# How a Small Helical Binder Meets an Arylamine N-acyltransferase

The target is an arylamine N-acyltransferase from Streptomyces, a member of an enzyme family that transfers acyl groups onto arylamines. Everything below, the structures as well as the direction of each change in binding, was computed and has not been tested by measurement.

Target sequence: MQSHRPPRDPYWDRIGYHGPLEPTLDVLREICRKHVLEVPFEALEGPEGIRPVIDRAGVYDKIVTRHGGGFCLQANGLLSHHLREIGFDVTVLAAHIWVPHREYFSKGGDHLIMLVRLDGREWLVDASYTHLVYVDPIELVPGEQRQDGWVYRVRAEDGWYVVQRRGEREWLPLYRFVPEAHTVEDFEESVAFHLDGETVSETTRTLMCSRGIRGGKVSLVNNVLTIAEHGTVTTRQVRDARDCAQIMARIFRGHRGLAERGLRIWERMREDREAAGSAPRPTAAQGA

Starting binder sequence: GKRRMRKVVEWAARQIEAFDAADILAAFDERFADADDDVDIDDVNDFLDDVAEAVAERRRRNGLETEDSLSAAELKIHARDYILVYMLGLHNN

Backbone model:
Amino acid sequence: MQSHRPPRDPYWDRIGYHGPLEPTLDVLREICRKHVLEVPFEALEGPEGIRPVIDRAGVYDKIVTRHGGGFCLQANGLLSHHLREIGFDVTVLAAHIWVPHREYFSKGGDHLIMLVRLDGREWLVDASYTHLVYVDPIELVPGEQRQDGWVYRVRAEDGWYVVQRRGEREWLPLYRFVPEAHTVEDFEESVAFHLDGETVSETTRTLMCSRGIRGGKVSLVNNVLTIAEHGTVTTRQVRDARDCAQIMARIFRGHRGLAERGLRIWERMREDREAAGSAPRPTAAQGA
Amino acid sequence: GKRRMRKVVEWAARQIEAFDAADILAAFDERFADADDDVDIDDVNDFLDDVAEAVAERRRRNGLETEDSLSAAELKIHARDYILVYMLGLHNN
């Protein structure tokens, strides 16, 4: 009997998805694209000295109720819950991040991604990562998979699956994983990793936010604006506070509060860097 | 390792000032000529402190320090930001 349907979860309106709620590949692809385009990545809580929460209710409030964004544990965690609610067979995986300056994959599985089983095939889903990553699900099979001017592949190596993106000169590792099921709660210990940024030698918290666009993303990392589109990447310095405000308005489109927080963090960072730059420096005659 | 750190430094230098990338790399190679493969990001940051001043001095001699010339401190900060961007995979190199 189907004379009444419960109201659709507000999450679907939050990402602008109005299609059927059924576990098909076309639906999965559309949900992933809508999520990436509508939910900005942001890790503003770190620079603000706030420990982020990753529990379901807290993340739902942040992203859905208050129309905000989040970092990978928040946004991918939220997506995993909602995909399961409409009947997708979702396994949460713990991915180990490639750390290029140390030439290893992180010791902990600190990045939350999903494996979706559908009609005897297996698909990787990742809608919130700081790196340039696939937007459409990629199949867990060998060979090159092209989307939006980018090329990805998955390699099986010594019991691991290694996900890679093609750069101009080489394949760039993104992360690796073993196909073992996890829960979102398993990542509570990983929150410190995301705050401290072991991938960076500086102990200072990083300003980091981005927005998905067609064929790529717009990212602000400290003072560097990066625009990735259809296989090309450009970078530039933020010019001044007015420029930063425009960048923040673009990344946090429709959320003045997040844009103001981002600008405030950027201004604090600039003030701190100016104060440090005015400290006396040793003369050249002061050898060791 | 040293080879990977050299790639990171090369990419960052190209983002800041393509004209000076070769000079930065030559200084890197001289600084770490006797190092084994234990060059890490802390070694790179120390290296950048010295090279940023040398690059700034070179720019002054060549008349490039007009209204938008970078100081040694600014060059270090920009280099570290671009290294971070590289380490976050926000590049197509």
């Amino acid at each position: 009997m189907q004379s009444h349907r419960p109201p659709r979860d507000p999450y679907w309106d939050r990402i602008g998805y109005h299609g059927p709620l059924e576990p098909t590949l076309d639906v999965l692809r559309e949900i992933c694209r809508k999520h990436v385009l509508e939910v900005p990545f942001e890790a503003l809580e770190g620079p603000e000295g706030i420990r982020p929460v990753i529990d379901r209710a807290g993340v739902y409030d942040k992203i859905v109720t208050r129309h905000g964004g989040g970092f990978c544990l928040q946004a991918n965690g939220l997506l995993s819950h909602h995909l399961r609610e409409i009947g997708f067979d979702v396994t949460v995986l713990a991915a180990h991040i490639w750390v290029p300056h140390r030439e290893y994959f992180s010791k902990g599985g600190d990045h939350l991604i999903m494996l979706v089983r559908l009609d005897g095939r297996e698909w990787l889903v990742d809608a919130s990562y700081t790196h340039l990553v696939y937007v459409d699900p990629i199949e867990l099979v060998p060979g090159e998979q092209r989307q939006d001017g980018w090329v990805y592949r998955v390699r099986a190596e010594d019991g691991w699956y290694v996900v890679q993106r093609r750069g101009e000169r080489e394949w760039l590792p993104l992360y690796r994983f073993v196909p073992e099921a996890h829960t979102v709660e398993d990542f509570e210990e990983s929150v410190a990793f995301h705050l401290d940024g072991e991938t960076v030698s500086e102990t200072t918290r990083t300003l980091m936010c981005s927005r998905g666009i067609r064929g790529g993303k717009v990212s602000l990392v400290n003072n560097v604006l990066t625009i990735a589109e259809h296989g090309t990447v450009t970078t530039r310095q933020v010019r001044d506070a007015r420029d930063c405000a425009q960048i923040m308005a673009r990344i946090f489109r429709g959320h003045r509060g997040l844009a103001e927080r981002g600008l405030r963090i950027w201004e604090r960072m600039r003030e701190d860097r100016e104060a440090a730059g005015s400290a006396p420096r040793p003369t050249a005659a002061q050898g060791a | 390792g040293k080879r990977r750190m050299r790639k990171v430094v090369e990419w960052a230098a190209r983002q800041i000032e393509a004209f000076d990338a070769a000079d930065i790399l030559a200084a890197f190679d001289e600084r770490f000529a006797d190092a084994d493969d234990d060059v890490d990001i802390d070694d790179v940051n120390d290296f950048l402190d010295d090279v940023a001043e040398a690059v700034a001095e070179r720019r002054r001699r060549n008349g490039l320090e007009t209204e938008d010339s970078l100081s040694a401190a600014e060059l270090k900060i920009h280099a570290r930001d671009y290294i971070l961007v590289y380490m976050l995979g926000l590049h197509n190199n």

## The starting design and how it sits

The binder is a minibinder of 93 residues. Helix 1 and helix 4 did most of the work, and the short tail after helix 4 tucked in among the target's strands and loops.

On helix 1, the binder's R4 formed a salt bridge with the target's E170, M5 rested on H101, and W11 lay against T235. On helix 4, D81 paired with the target's R273, while V85 and L88 covered a hydrophobic strip that includes V221 and V224. In the tail, L90 touched H131, S219 and T226, and N92 hydrogen-bonded to R165 and E168.

## Helix 1 and the tail

Trial 1 made the substitution E17P. E17 lies in the loop after helix 1, and in the starting design it had no lasting contact with the target. The variant was predicted to bind far more weakly, and the model could not settle on a placement for it, so the starting design remained the running best. Proline restricts the backbone and cannot donate a backbone hydrogen bond, so the likely harm was to the binder's own fold.

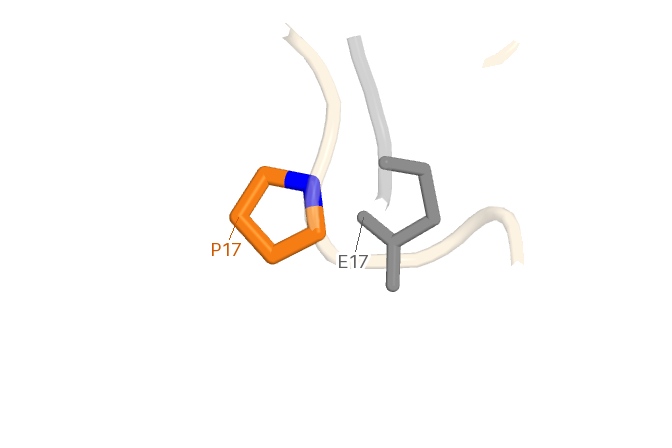
E17P laid onto the earlier design's pose, with the old side chain gray and the new one orange; target residues would be blue, but none is close enough to be drawn. Each close-up shows one of several predicted models, with close polar atoms joined by dashes; the text counts only contacts that most of the models share.

Trial 2 combined G89R/N93E, both in the tail. The backbone of G89 hydrogen-bonded to the target's R165, and N93 lay loosely near E168 and E170. By the model, the pair was much less likely to bind; no dependable placement emerged, and it was not kept. Each substitution put a charge near target residues of the same sign, which may have hurt, though the trial cannot separate the two.

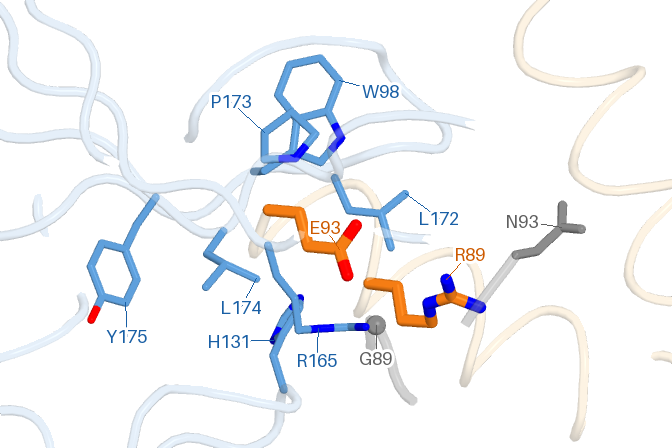
G89R and N93E laid onto the earlier design's pose, near the target's R165, H131 and L172.

## The loop before helix 4, and the far end of that helix

Trial 3 changed one loop residue, L64D. L64 had no steady contact with the target. This variant was predicted to bind better than the starting design and became the running best. D64 did not touch the target either, but the whole binder shifted: R3 now formed a salt bridge with the target's E103 and R4 lay against H101 and R102, while R4's bridge to E170 and R80's bridge to E202 were lost. These exchanged contacts do not clearly explain the gain.

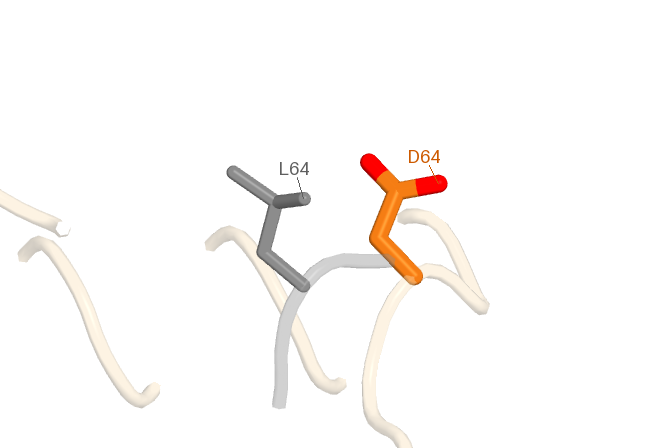
L64D in its loop, with no target residue close enough to be drawn.

Trial 4 tested Y86R/N93A. Y86, on helix 4, lay against the target's P100 and H101; N93 had only light contact around G167 to R169 and L172. Predicted binding fell sharply, again without a trustworthy placement, and the running best was unchanged. Arginine lacks the aromatic ring that tyrosine had offered to P100 and H101, a plausible cause, but N93A may have contributed.

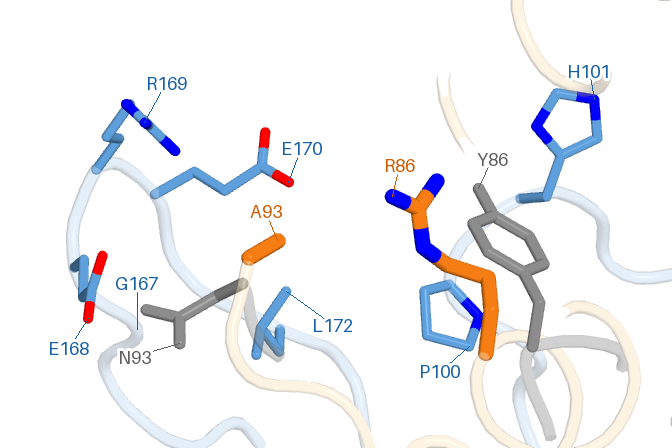
Y86R and N93A, near the target's P100, H101, E168 and L172.

Trial 5 made L88D alone. L88 sits near the end of helix 4, where its side chain covered the target's V221 and its backbone hydrogen-bonded to H131. The model rated the variant much less likely to bind, and it was dropped. D88 kept the backbone bond and touched H131, but contact with V221 was gone, as were those of R4 and V8 with H101. A charged side chain is probably a poor replacement for a hydrophobic one beside a valine.

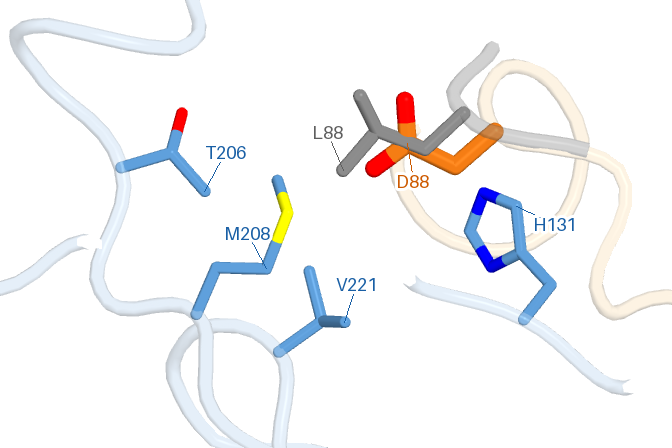
L88D, near the target's H131, T206, M208 and V221.

## The tail against the target's strands

Trial 6 joined D50S, on helix 3, with G89L in the tail. D50 had no steady target contact, and G89 only grazed P100 and H131. Together they were predicted to weaken binding, so the running best stood. L89 did reach the target's S219, V221 and T226, yet the binder shifted, giving up R3's salt bridge with E103 and regaining R4's with E170. The extra contact from leucine apparently did not repay that shift, though D50S cannot be ruled out as a cause.

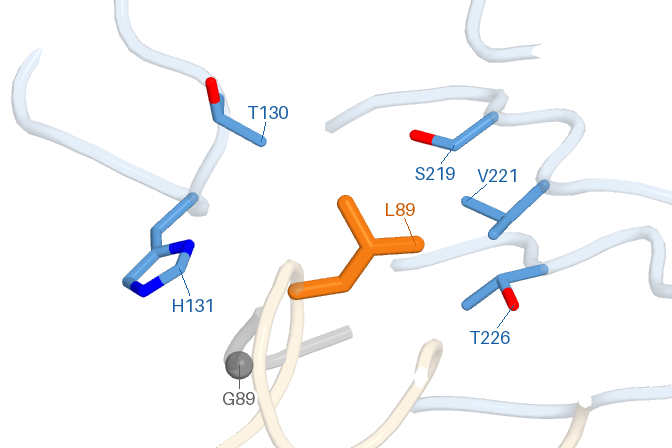
G89L, with the old binder laid onto the new pose, near the target's H131, S219, V221 and T226.

Trial 7 tried A22D/L90Y. A22, on helix 2, did not touch the target; L90, in the tail, lay against H131. The pair was predicted to strengthen binding and was carried forward as the new running best. D22 still made no contact, while the side chain of Y90 hydrogen-bonded to the backbone of T130 and covered T130, H131, S219 and V221. Elsewhere, E10 gained a salt bridge with R169, and H78 and D81 lost hydrogen bonds to Q237 and N222. Tyrosine's larger ring and its hydroxyl group suit this mixed surface and may account for the gain, but A22D was not tested separately.

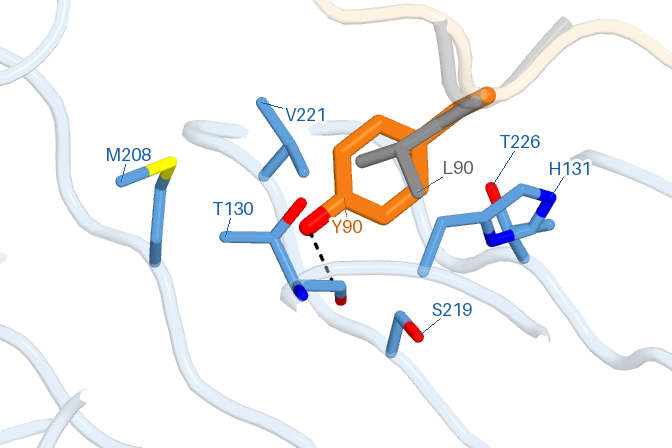
L90Y, near the target's T130, H131, S219 and V221.

## Helix 1 and the end of helix 4

Trial 8 altered two positions on helix 1, M5R/Q15S. M5 rested on the target's H101, and Q15 hydrogen-bonded to T235. The variant came out much less likely to bind, by the model, with no reliable placement, and it was set aside. Arginine puts a charge where a hydrophobic side chain had been, and serine is shorter than glutamine; either could have cost binding.

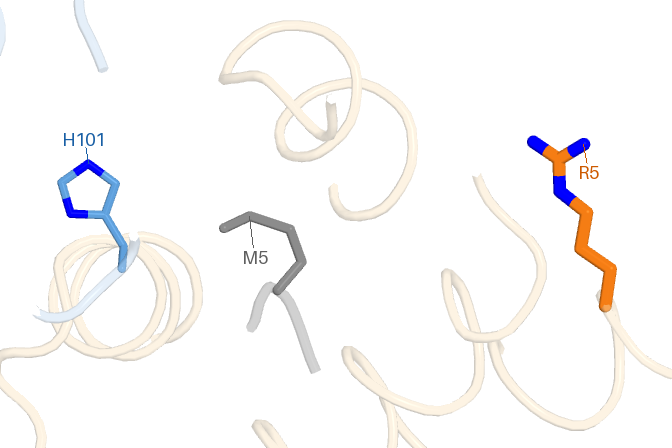
M5R laid onto the earlier design's pose, beside the target's H101.

Trial 9 brought together L88Y/N92R. L88 was now only loosely near T203, T206, M208 and V221, whereas N92 hydrogen-bonded to R165 and E168 and lay against V233. A large loss of binding was predicted, and the running best did not change. Y88 found a new set of neighbors, including P100, H101 and H131, but the binder shifted, R92 held nothing steadily, and R3 lost its salt bridge with E103. An arginine facing R165 may repel it, though the effect of L88Y cannot be separated.

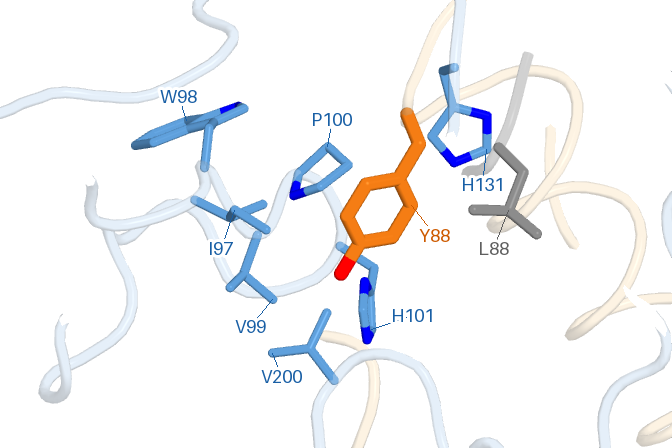
L88Y, with the old binder laid onto the new pose, near the target's I97, P100, H101 and H131.

## Helix 3 and the start of helix 4

Trial 10 was N45V, on helix 3. N45 had no steady contact with the target in the running best. Predicted binding dropped severely and the placement became unreliable, so asparagine stayed. With no contact to lose, the reason is not visible in the interface.

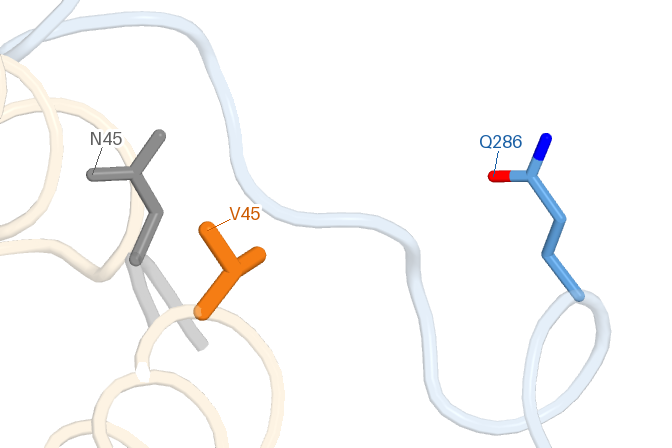
N45V on helix 3, with the target's Q286 nearby.

Trial 11 paired A56V, on helix 3, with I77N, on helix 4. A56 touched nothing on the target; I77 lay against R273. This version was judged more likely to bind and replaced the running best. V56 remained without contact, while the side chain of N77 hydrogen-bonded to the backbone of A279 and rested on S278 and A279. On helix 3, N45 now touched R281, and D46 and D49 formed salt bridges with it. Asparagine can hydrogen-bond where isoleucine cannot, a likely part of the gain, though A56V came with it.

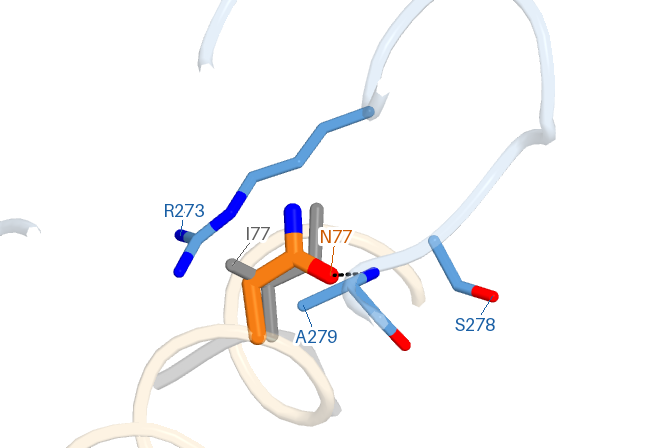
I77N, near the target's R273, S278 and A279.

## The length of helix 4

Trial 12 shortened two hydrophobic side chains, I83V/L88A. I83 lay against the target's P282, and L88 loosely approached T203, T206, M208 and V221. The result was a much weaker predicted interaction, and neither substitution was kept. V83 lost its hold on P282, A88 offered only a backbone hydrogen bond to H131, and N45 and D46 let go of R281. Lost hydrophobic surface is the simplest explanation, shared between the two positions.

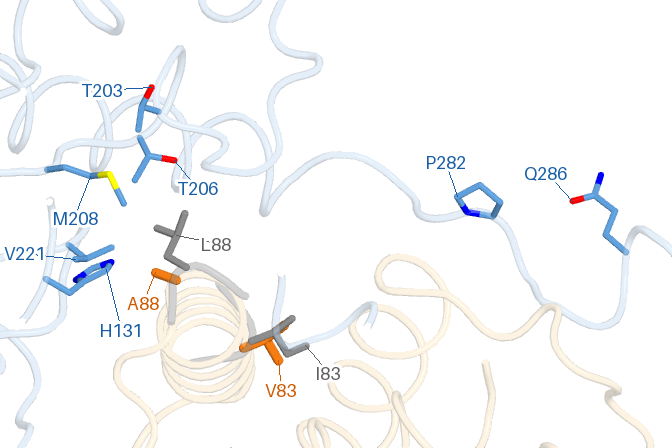
I83V and L88A, near the target's P282, H131, M208 and V221.

Trial 13 made R80I alone. The side chain of R80 hydrogen-bonded to S278 and to the backbone of A279, and lay along A279, R281 and P282, despite having the like-charged R281 nearby. Its replacement was predicted to weaken binding greatly, so R80 was retained. I80 had no steady contact, and E10 and W11 lost theirs with R169 and T235. Isoleucine's side chain cannot hydrogen-bond, which probably explains much of the loss.

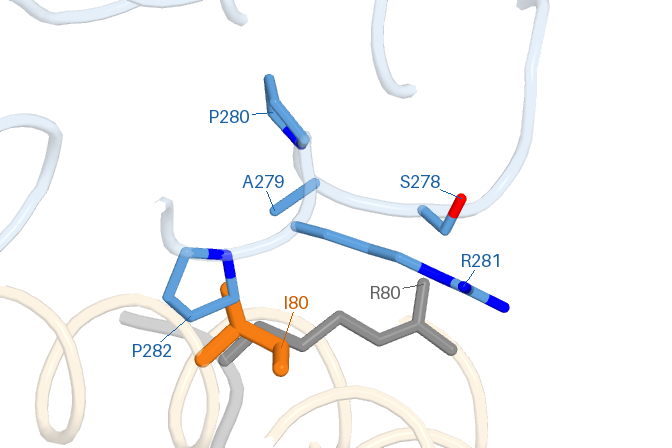
R80I, near the target's S278, A279, R281 and P282.

Trial 14 returned to that position with R80V/V85I. R80 had the same contacts as before, and V85 covered the target's V221 and V224. Once more the variant was far less likely to bind, by the model, and the running best held. I85 kept both valines, but V80 touched nothing steadily, and W11, N45 and D46 lost contacts. The missing polar grip of arginine is again the likelier cause.

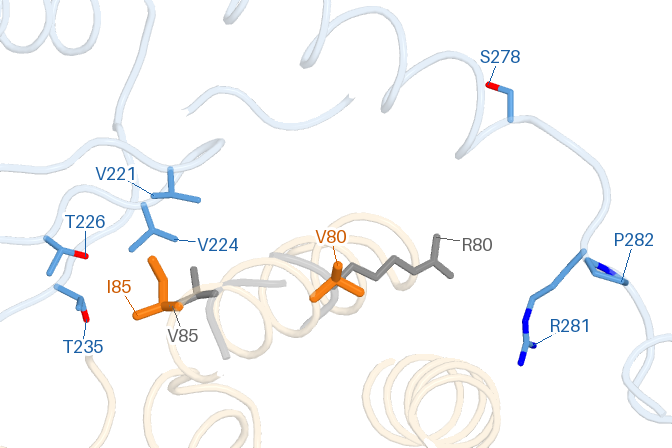
R80V and V85I, near the target's S278, R281, P282, V221 and V224.

## The start of helix 1 and the tail

Trial 15 combined R4K/G89V. R4 lay against the target's R102 and E103; G89 barely met P100 and H131. The pair was predicted to bind less well, and it was not adopted. K4 held R102 and E103 and added a side-chain hydrogen bond to the backbone of R102, V89 touched P100, and Y90 gained a hydrogen bond to S219. The one listed loss, a backbone bond between N93 and E170, hardly explains the result.

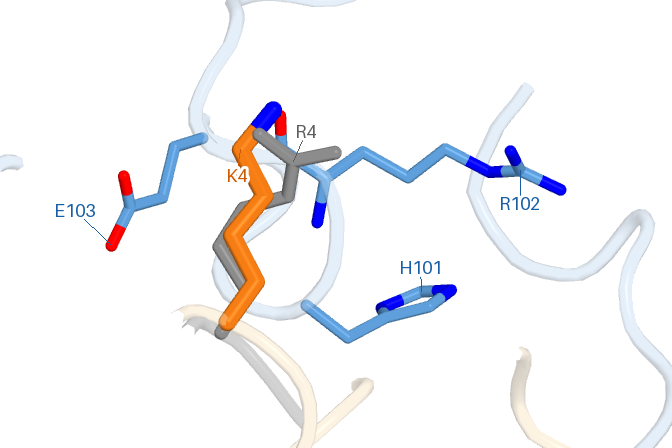
R4K, near the target's H101, R102 and E103.

## The finished design

The overall best was the design from trial 11, which carried L64D, A22D/L90Y and A56V/I77N. It was predicted to be far more likely to bind than the starting design, and the model placed it with confidence.

Final binder sequence: GKRRMRKVVEWAARQIEAFDADDILAAFDERFADADDDVDIDDVNDFLDDVAEAVVERRRRNGDETEDSLSAAELKNHARDYILVYMLGYHNN

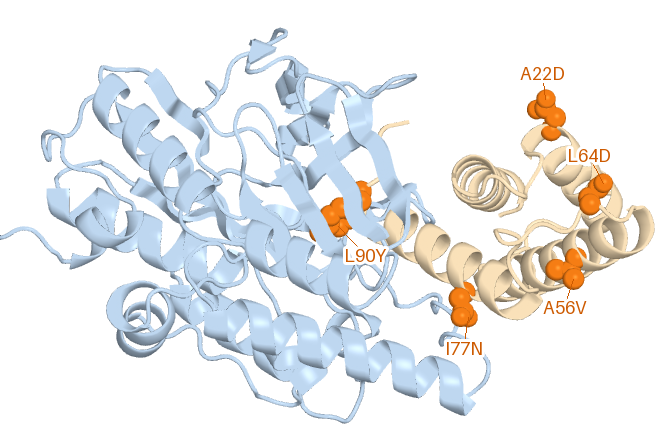
The whole final complex, with the target pale blue, the binder pale orange, and the side chains that differ from the start shown as orange spheres.

## What this target wants from a binder

The predictions favor a long helix 4 with different chemistry along its length. Near its start, polar side chains suit the loop at S278 to P282: R80 is the best supported, since losing it alone was costly, and N77 looks helpful. Further along, hydrophobic residues suit P282, V221 and V224. L88 should not become aspartate; alanine and tyrosine also fared badly there, though always with a partner substitution.

In the tail, an aromatic residue with a hydroxyl group at position 90 appears to suit T130, H131 and S219. Keeping G89 and N92 is the cautious choice: arginine, leucine and valine at 89, and arginine at 92, all came in losing pairs.

On helix 1, positive residues face the target's E103 and E170, and M5 and Q15 meet H101 and T235. On helix 3, acidic residues answer R281, and N45 should stay.

The predictions also warn against proline at position 17, and against judging a substitution by its own contacts alone: L64D helped and N45V hurt, although neither original residue was steadily touching the target.